Binder design against a bacterial SYLF domain protein

The target is a lipid-binding SYLF domain-containing protein from bacteria.

Target sequence: MRKILLMLAFFATILSADIVQNQKVKRAINVLNDFIIENKDQNLLKDASAIAIFTDLTKGGAGVSVINGKGIFVAKNDDGQISSPFFVDFSGIELGAALGLSSVDLIIVYKNSRSYHKIFENNYRISLSTQATMINNASGGAITTNAPEFFAYARESSNSRGIYLGVGIQISHMGINRQDTIDYYDRIYDYEDIYNNSPKASKYTKKLQELARQSFKG

Starting minibinder sequence: SDIYANIMMDLLEHIAKIPKGRELAEEALEEARRTRGDPEAMRGFLRRALPKFEEAKKEEEASPDPDWLLILLYEGVIIVIEMMLSQ

Computed backbone of the complex, before any changes:
């Protein structure tokens, strides 16, 4: 009886973790779908090699804003298939930013396969640059380069109106969240397995992979 | 103008909320307040502060578990100090 109770508690824990992790992937799918629908005439994801999807990035402050959030990253692997999701963090500051507190969804699109591998480096720091007339569209890349390596698209995830990106000096870091990735796959972090082998084939993982694959083709 | 000084002070206040950066940031805030009405004294403070924030950033970058928000805040301070000194 004691071993049966321990097994039931273990299965309940597994079910709770699976629900939490799949909700993160499900939210990313919803944001990606909304982005595709809102921009269907522009084909913005055509020929993408990778995307990062951040849901509900919080941004707040006056004069100096701090930006924080978590996201999902997928890329074309060595066989041309879409990888399983990596869990990523975004941290940033913005100098000369607008007042207030806002929440934004952010999609980062890599068109160049060499550029996105930098997300796996410990010190991947980026900056964003916007057009003055389109606050929610930007290009960006590693802070050490002057050429764009990706495109960034923001949308407001709340009803508040605000500055999304790039009206001031912006510097950021993106990197793998090892703990969230371990929690999702229920094993040690294994880049090659996640990138090439799809080690967890949940319905949300498959749905994200198919949506990205279709979107990258245009 | 004083816009950069206000941005620097805001950055320092964010750093002061982080235990690892608190001592450096509070020292810098005190010096910034003391020199605020004296442009030559402010420039002297900025020249002394710049290498301290550069060293703090490098030390945190080399940490086994870097605090990336702290690193970015240090970088922000360095950028603003360099802008103020280039005027």
């Amino acid at each position: 009886m004691r071993k049966i109770l321990l097994m039931l508690a273990f299965f309940a824990t597994i079910l709770s973790a699976d629900i939490v992790q799949n909700q993160k992937v499900k939210r990313a799918i919803n944001v990606l779908n909304d982005f595709i629908i809102e921009n269907k005439d522009q084909n913005l994801l055509k020929d993408a090699s990778a995307i990062a999807i951040f849901t509900d990035l919080t941004k707040g402050g006056a004069g100096v804003s701090v930006i924080n959030g978590k996201g999902i990253f997928v890329a074309k692997n060595d066989d041309g298939q879409i990888s399983s999701p990596f869990f990523v963090d975004f941290s940033g500051i913005e100098l000369g930013a607008a007042l207030g507190l806002s929440s934004v969804d952010l999609i980062i699109v890599y068109k160049n396969s060499r550029s996105y591998h930098k997300i796996f480096e410990n010190n991947y720091r980026i900056s964003l640059s916007t057009q003055a007339t389109m606050i929610n569209n930007a290009s960006g890349g590693a802070i050490t380069t002057n050429a764009p390596e990706f495109f960034a698209y923001a949308r407001e995830s709340s009803n508040s109106r605000g500055i999304y990106l790039g009206v001031g000096i912006q510097i950021s870091h993106m990197g793998i969240n090892r703990q969230d990735t371990i929690d999702y796959y229920d094993r040690i972090y294994d880049y090659e397995d996640i990138y090439n082998n799809s080690p967890k084939a949940s319905k949300y993982t498959k749905k994200l992979q198919e949506l990205a694959r279709q979107s990258f083709k245009g | 103008s004083d816009i950069y000084a206000n941005i620097m002070m805001d950055l320092l206040e964010h750093i002061a909320k982080i235990p690892k950066g608190r001592e450096l940031a509070e020292e810098a805030l005190e010096e910034a307040r003391r020199t605020r009405g004296d442009p030559e004294a402010m420039r002297g403070f900025l020249r002394r502060a710049l290498p301290k924030f550069e060293e703090a950033k490098k030390e945190e970058e080399a940490s086994p578990d870097p605090d990336w928000l702290l690193i970015l805040l240090y970088e922000g301070v360095i950028i603003v100090i360099e802008m103020m000194l280039s005027q």

All the structures and binding changes described here come from computation, and none has been measured.

1. Is E61→I + L69→Y harmful or helpful to the modelled complex? Prediction: Very harmful, compared with the starting design, which serves as the current lead. In that lead, E61 on the binder's third helix forms a salt bridge with target R125, and L69 on the fourth helix rests against target V66. Isoleucine cannot form the salt bridge, and tyrosine brings a bulky ring with a polar tip to a small hydrophobic contact. The variant has no reliable placement on the target, and either replacement could be responsible. Neither is kept.

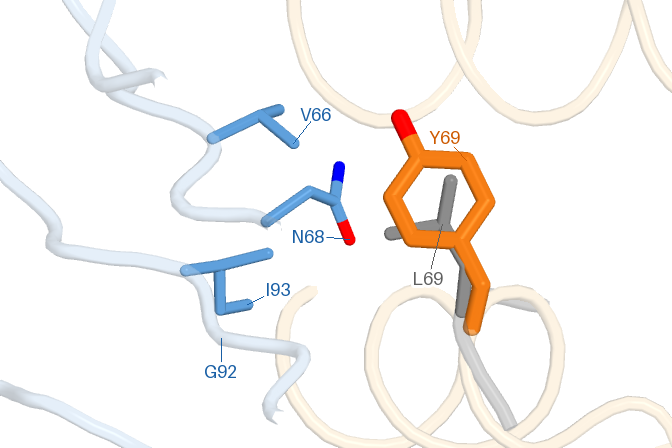
L69→Y near target V66, N68, G92 and I93, with the old side chain in gray, the new one in orange and target residues in blue. Here and below, any dashes link polar atoms that lie close in one sampled model; the text follows the consensus of the predictions, so the two can differ.

2. How would you characterise the predicted outcome of L72→R? Prediction: Severely impaired binding. L72, on the binder's fourth helix, lies across the target's strand residues S91, G92, I171 and S172. With arginine here, the model cannot dock the binder with any certainty. A likely reason is that a long, charged side chain is hard to bury in the space leucine fills, especially with the positive target R125 nearby. Leucine stays.

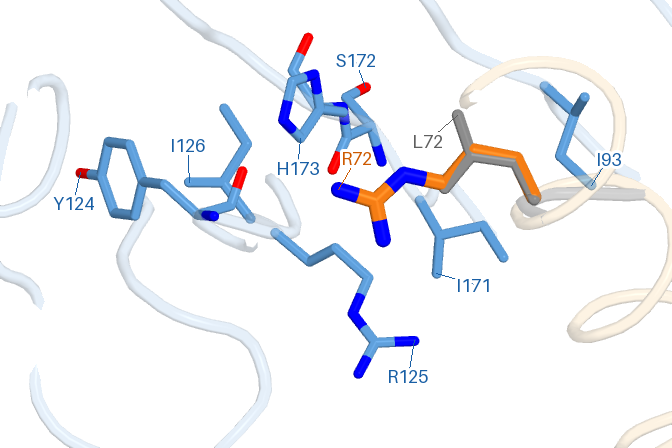
L72→R laid onto the earlier design's pose, with target I93, R125, I171, S172 and H173.

3. How is W68→P expected to change binding? Prediction: It erodes binding sharply. The binder's W68, also on the fourth helix, spreads its large ring against target N122, N123, R125 and H173, and the proline variant finds no dependable binding position. Proline offers far less surface and restricts the backbone, so lost contact and a disturbed helix are both possible causes. The current lead keeps its tryptophan.

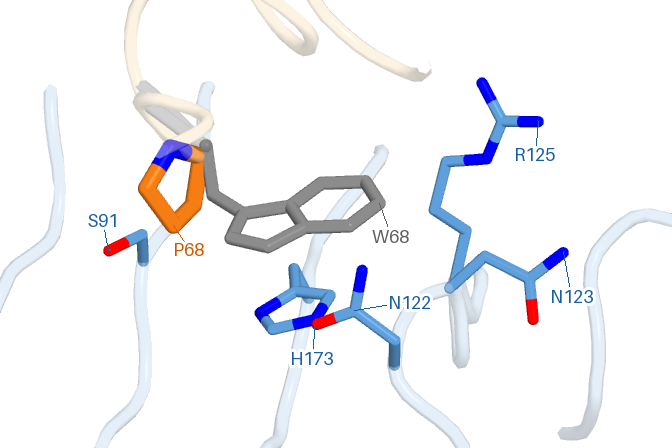
W68→P laid onto the earlier design's pose, with target N122, N123, R125 and H173.

4. Might the E75→L variant be expected to bind the target more poorly? Prediction: Yes, poorer binding is expected. E75, on the binder's fourth helix, only grazes target R125 and I171, whereas leucine settles against I171. That added hydrophobic contact does not explain the decline. Perhaps the glutamate's negative charge is useful near R125 even without a salt bridge. The replacement is dropped.

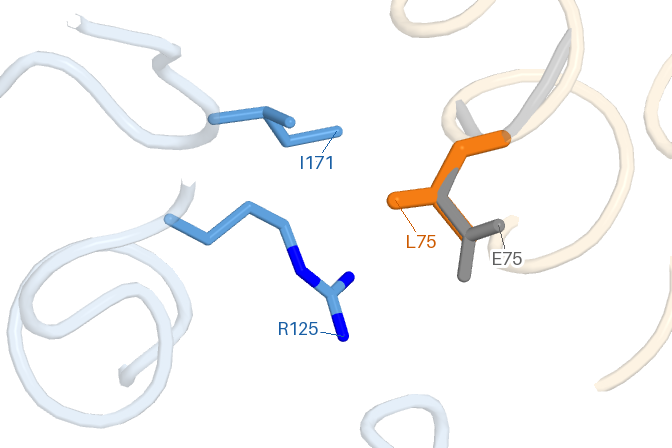
E75→L beside target R125 and I171, with the old binder laid onto the new pose.

5. Does W68→L reduce the binder's predicted hold on the target? Prediction: Yes, the hold is greatly reduced. The tryptophan's contacts with target N122, N123, R125 and H173 give way to a complex too uncertain to interpret. Leucine is hydrophobic and comfortable in a helix, so those properties alone seem insufficient here. The position probably needs the broad, flat face of tryptophan, which can lie against amide, arginine and histidine side chains. W68 is retained.

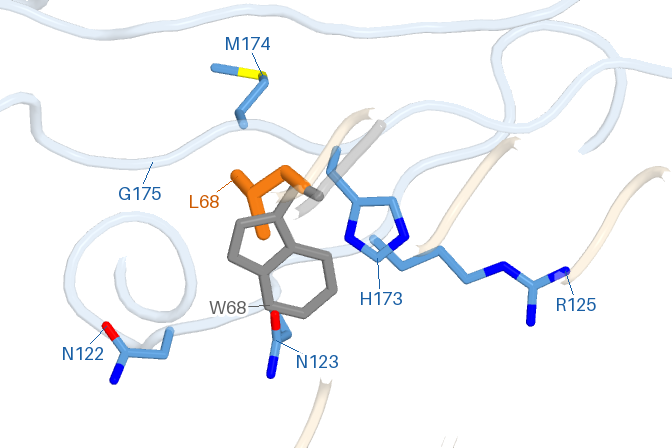
W68→L near target N122, N123, R125 and H173.

6. Does L11→F + L72→F help or harm the modelled complex? Prediction: It harms it badly. L11, on the binder's first helix, nestles against target V64 and L95, while L72 covers target S91, G92, I171 and S172. With phenylalanine at both positions, no convincing arrangement of the two proteins emerges. A larger, rigid ring may crowd a site that suits leucine, though this design cannot show which site objects. Both leucines remain.

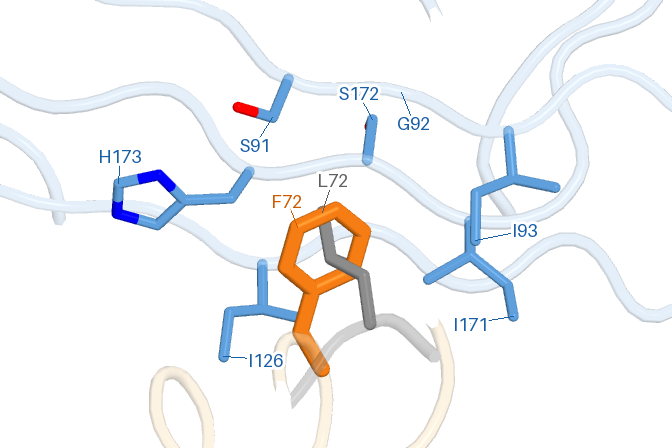
L72→F among target S91, G92, I93, I171, S172 and H173.

7. What is the computed binding outcome of L72→D? Prediction: Impaired binding. Leucine's contacts with target S91, G92, I171 and S172 are exchanged for aspartate's hydrogen bonds to S91 and H173, with the I171 contact preserved. Elsewhere, binder I79 comes against target I171 and binder K57 is no longer close to the like-charged target R125, but binder E61 loses its salt bridge to that arginine. The new hydrogen bonds may explain why aspartate fares less badly than arginine. They apparently do not repay the lost packing, the lost salt bridge and the cost of drawing a charge out of water. The current lead stands.

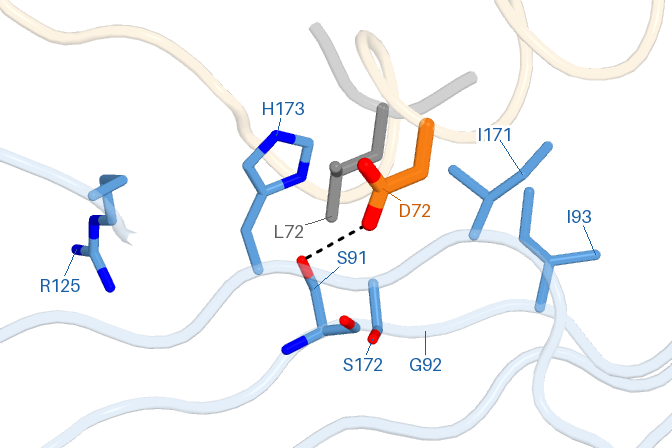
L72→D with target S91, G92, R125, I171, S172 and H173.

8. Briefly, what is W68→R predicted to do to binding? Prediction: It erodes binding severely. Where the binder's tryptophan sits against target N122, N123, R125 and H173, arginine leaves the docking unresolved. Repulsion from R125 may contribute, but uncharged proline and leucine also do very poorly, so loss of the ring is the simplest shared explanation. Arginine is not adopted.

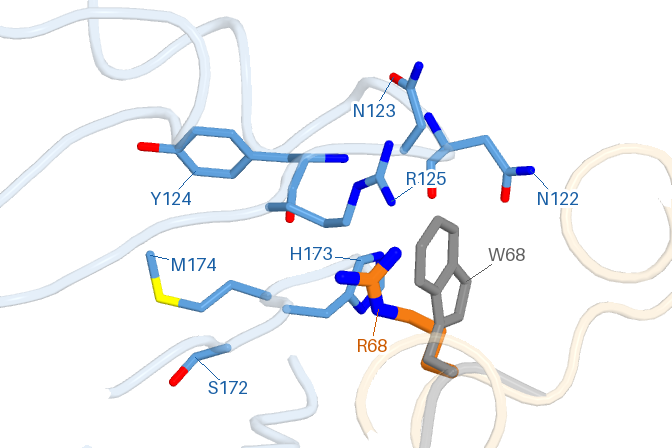
W68→R laid onto the earlier design's pose, with target N122, N123, R125 and H173.

9. Should we expect the E61→R + L72→M variant to bind more poorly? Prediction: Yes, much more poorly. Arginine at binder position 61 puts a positive charge where glutamate pairs with target R125. Methionine at 72 stays hydrophobic but trades leucine's branched shape for a flexible chain over target S91, G92, I171 and S172. The variant cannot be placed reliably. Charge reversal is a plausible cause, but its effect cannot be separated from that of methionine. Both replacements are discarded.

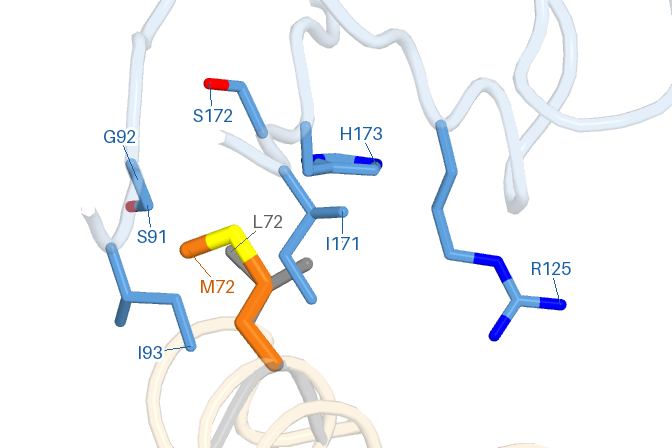
L72→M laid onto the earlier design's pose, with target S91, G92, I171, S172 and H173.

10. May I ask whether L73→V + E75→D loosens the binder's modelled hold? Prediction: Yes, the hold is reduced. On the binder's fourth helix, L73 leans on target I93, and E75 just reaches target R125 and I171. Both replacements shorten the side chain while keeping its chemical character, and both residues are less inclined to form a helix. Lost reach or a less stable helix could be at work, but the variant's position is too uncertain to tell. The current lead is unchanged.

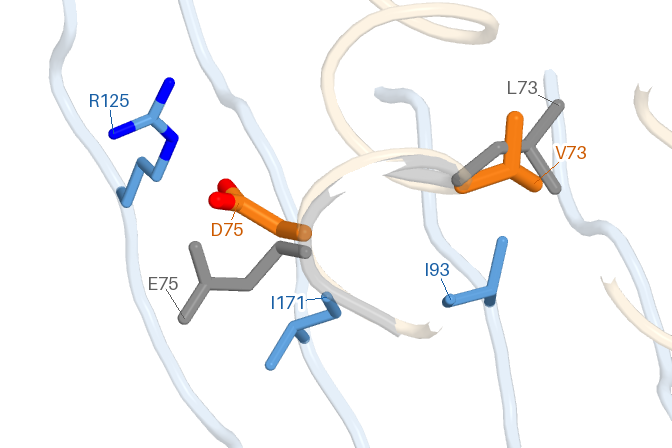
L73→V + E75→D near target I93, R125 and I171.

11. Is I7→L + D10→Q harmful or helpful to the predicted complex? Prediction: Helpful. Both positions are on the binder's first helix. I7 touches target L95, while L7 instead meets the target's loop residue G63. Q10 keeps aspartate's contact with target V64 and adds a hydrogen bond to that residue's backbone. Glutamine is longer and neutral, and its amide can both donate and accept hydrogen bonds, which plausibly suits an exposed stretch of strand backbone. The gain belongs to the pair, and both replacements enter the current lead.

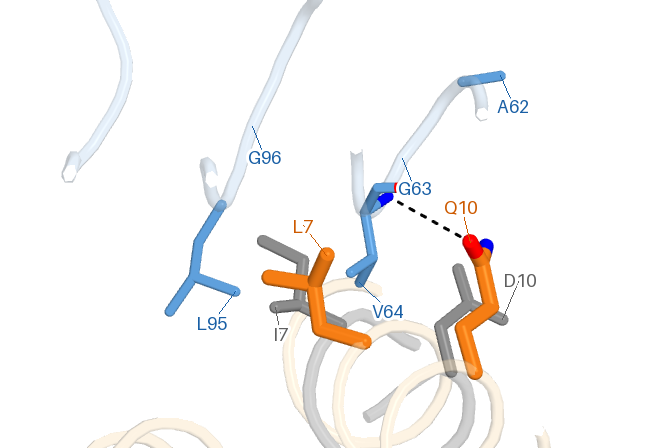
I7→L + D10→Q with target A62, G63, V64, L95 and G96.

12. How would you describe the expected outcome of L73→F? Prediction: Improved binding. Leucine at this binder position contacts target I93, whereas phenylalanine spans both I93 and V66. Binder H14, on the first helix, gives up its own contact with V66. The larger ring probably covers this hydrophobic patch more completely, joining two nonpolar strand residues under one side chain. F73 is carried forward in the current lead, alongside L7 and Q10.

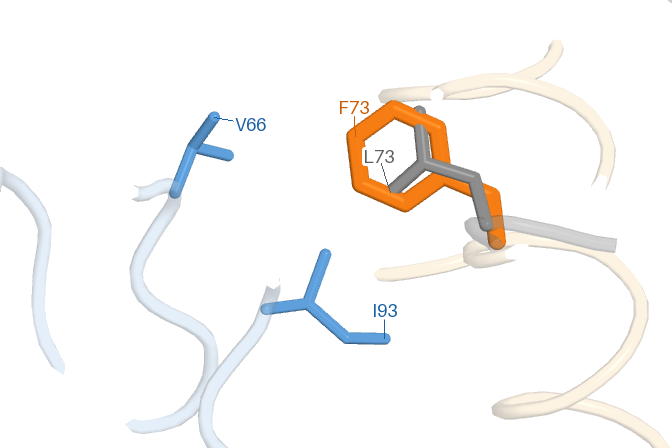
L73→F beside target V66 and I93.

13. Put simply, how does W68→R change predicted binding now that the current lead has L7, Q10 and F73? Prediction: It erodes binding. In this lead, W68 lies against target N122, R125 and H173. The arginine variant adopts a different pose, in which R68 forms a hydrogen bond with target T58. That bond belongs to another arrangement of the complex, so it is no sign that arginine fits the tryptophan's site. The shift suggests that W68 helps fix the binder's orientation, and it is kept.

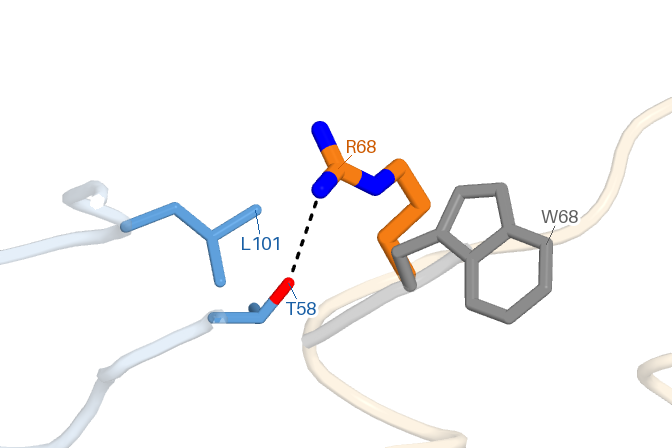
W68→R with target T58 and L101, the old binder laid onto the new pose.

14. Might F73→V be expected to weaken binding? Prediction: Yes, far poorer binding is expected. The binder's phenylalanine covers target V66 and I93, but valine loses V66 and only brushes I93. Together with the leucine result, this suggests that position 73 needs enough size to reach the patch, and that being hydrophobic is not sufficient. Phenylalanine stays.

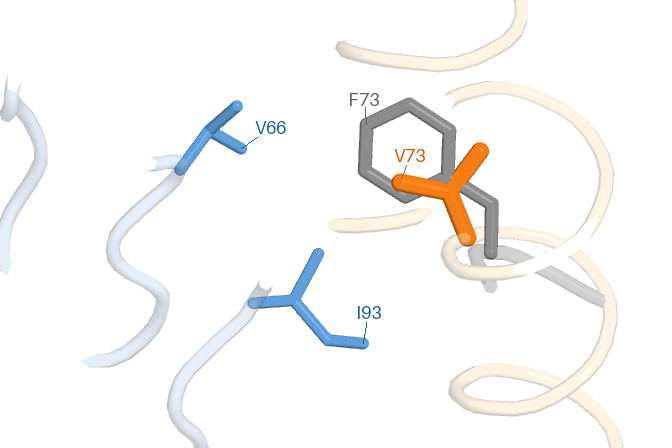
F73→V beside target V66 and I93.

15. Does L7→I + L69→M lessen the binder's computed grip on the target? Prediction: No, the grip is about the same. Restoring isoleucine at binder position 7 moves its contact from target G63 back to L95. M69 keeps leucine's contact with target V66 and extends to S91, and binder Q10 gains a hydrogen bond to the backbone of target A62. These extra contacts bring no clear benefit. Both positions may tolerate similar aliphatic side chains, which would point to Q10 as the source of the gain in design 11, although the two replacements here could also be offsetting each other. Neither is taken up.

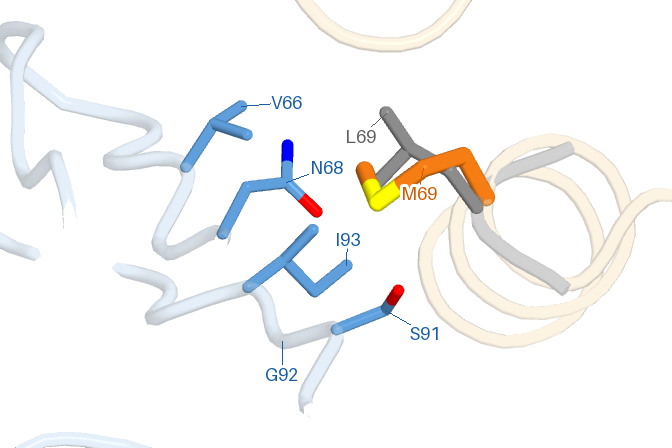
L69→M near target V66, N68, S91, G92 and I93.

The best design overall is design 12, which carries I7→L + D10→Q + L73→F. It is predicted to bind far better than the starting minibinder, and its interface is modelled with confidence.

Final sequence: SDIYANLMMQLLEHIAKIPKGRELAEEALEEARRTRGDPEAMRGFLRRALPKFEEAKKEEEASPDPDWLLILFYEGVIIVIEMMLSQ

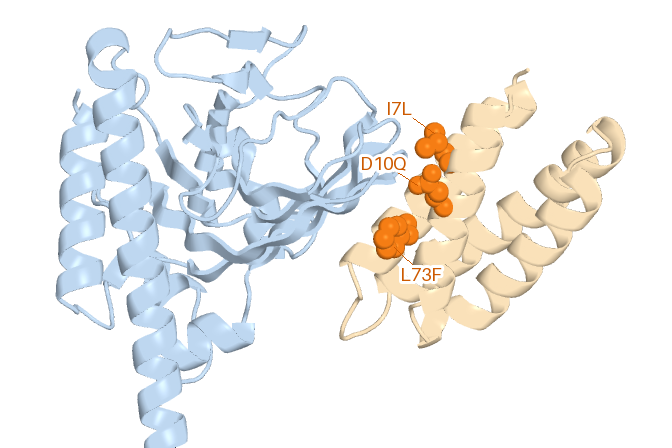
The whole final complex, with the target in pale blue, the binder in pale orange and the side chains that differ from the start as orange spheres.

What does this target want from a binder? The predictions favor well-fitted hydrophobic side chains laid across its strands, mainly from the binder's fourth helix. They favor tryptophan at binder position 68 against target N122, R125 and H173, leucine at 72 over the target surface around G92 and I171, and a large ring such as phenylalanine at 73 to span target V66 and I93. Binder L69 adds cover on target V66, and methionine appears acceptable there. Binder M83 rests on target I169, though its importance is untested.

On the binder's first helix, the favored combination is leucine or perhaps isoleucine at 7, glutamine at 10 to bond with the backbone of target V64, and leucine at 11 against target V64 and L95. Near target R125, the predictions favor keeping binder E75 and the salt bridge from binder E61, although E61 is only ever replaced alongside another residue.

The changes predicted to cost binding are removing the tryptophan at 68, putting either charge at 72, shrinking 73 to valine and swapping the glutamate at 75 for leucine. Larger rings at 11, 69 and 72 appear only in paired replacements that fare poorly, so they call for caution. An added contact or hydrogen bond does not by itself improve the prediction, and the designs that come out ahead add theirs while preserving the packing of W68 and L72.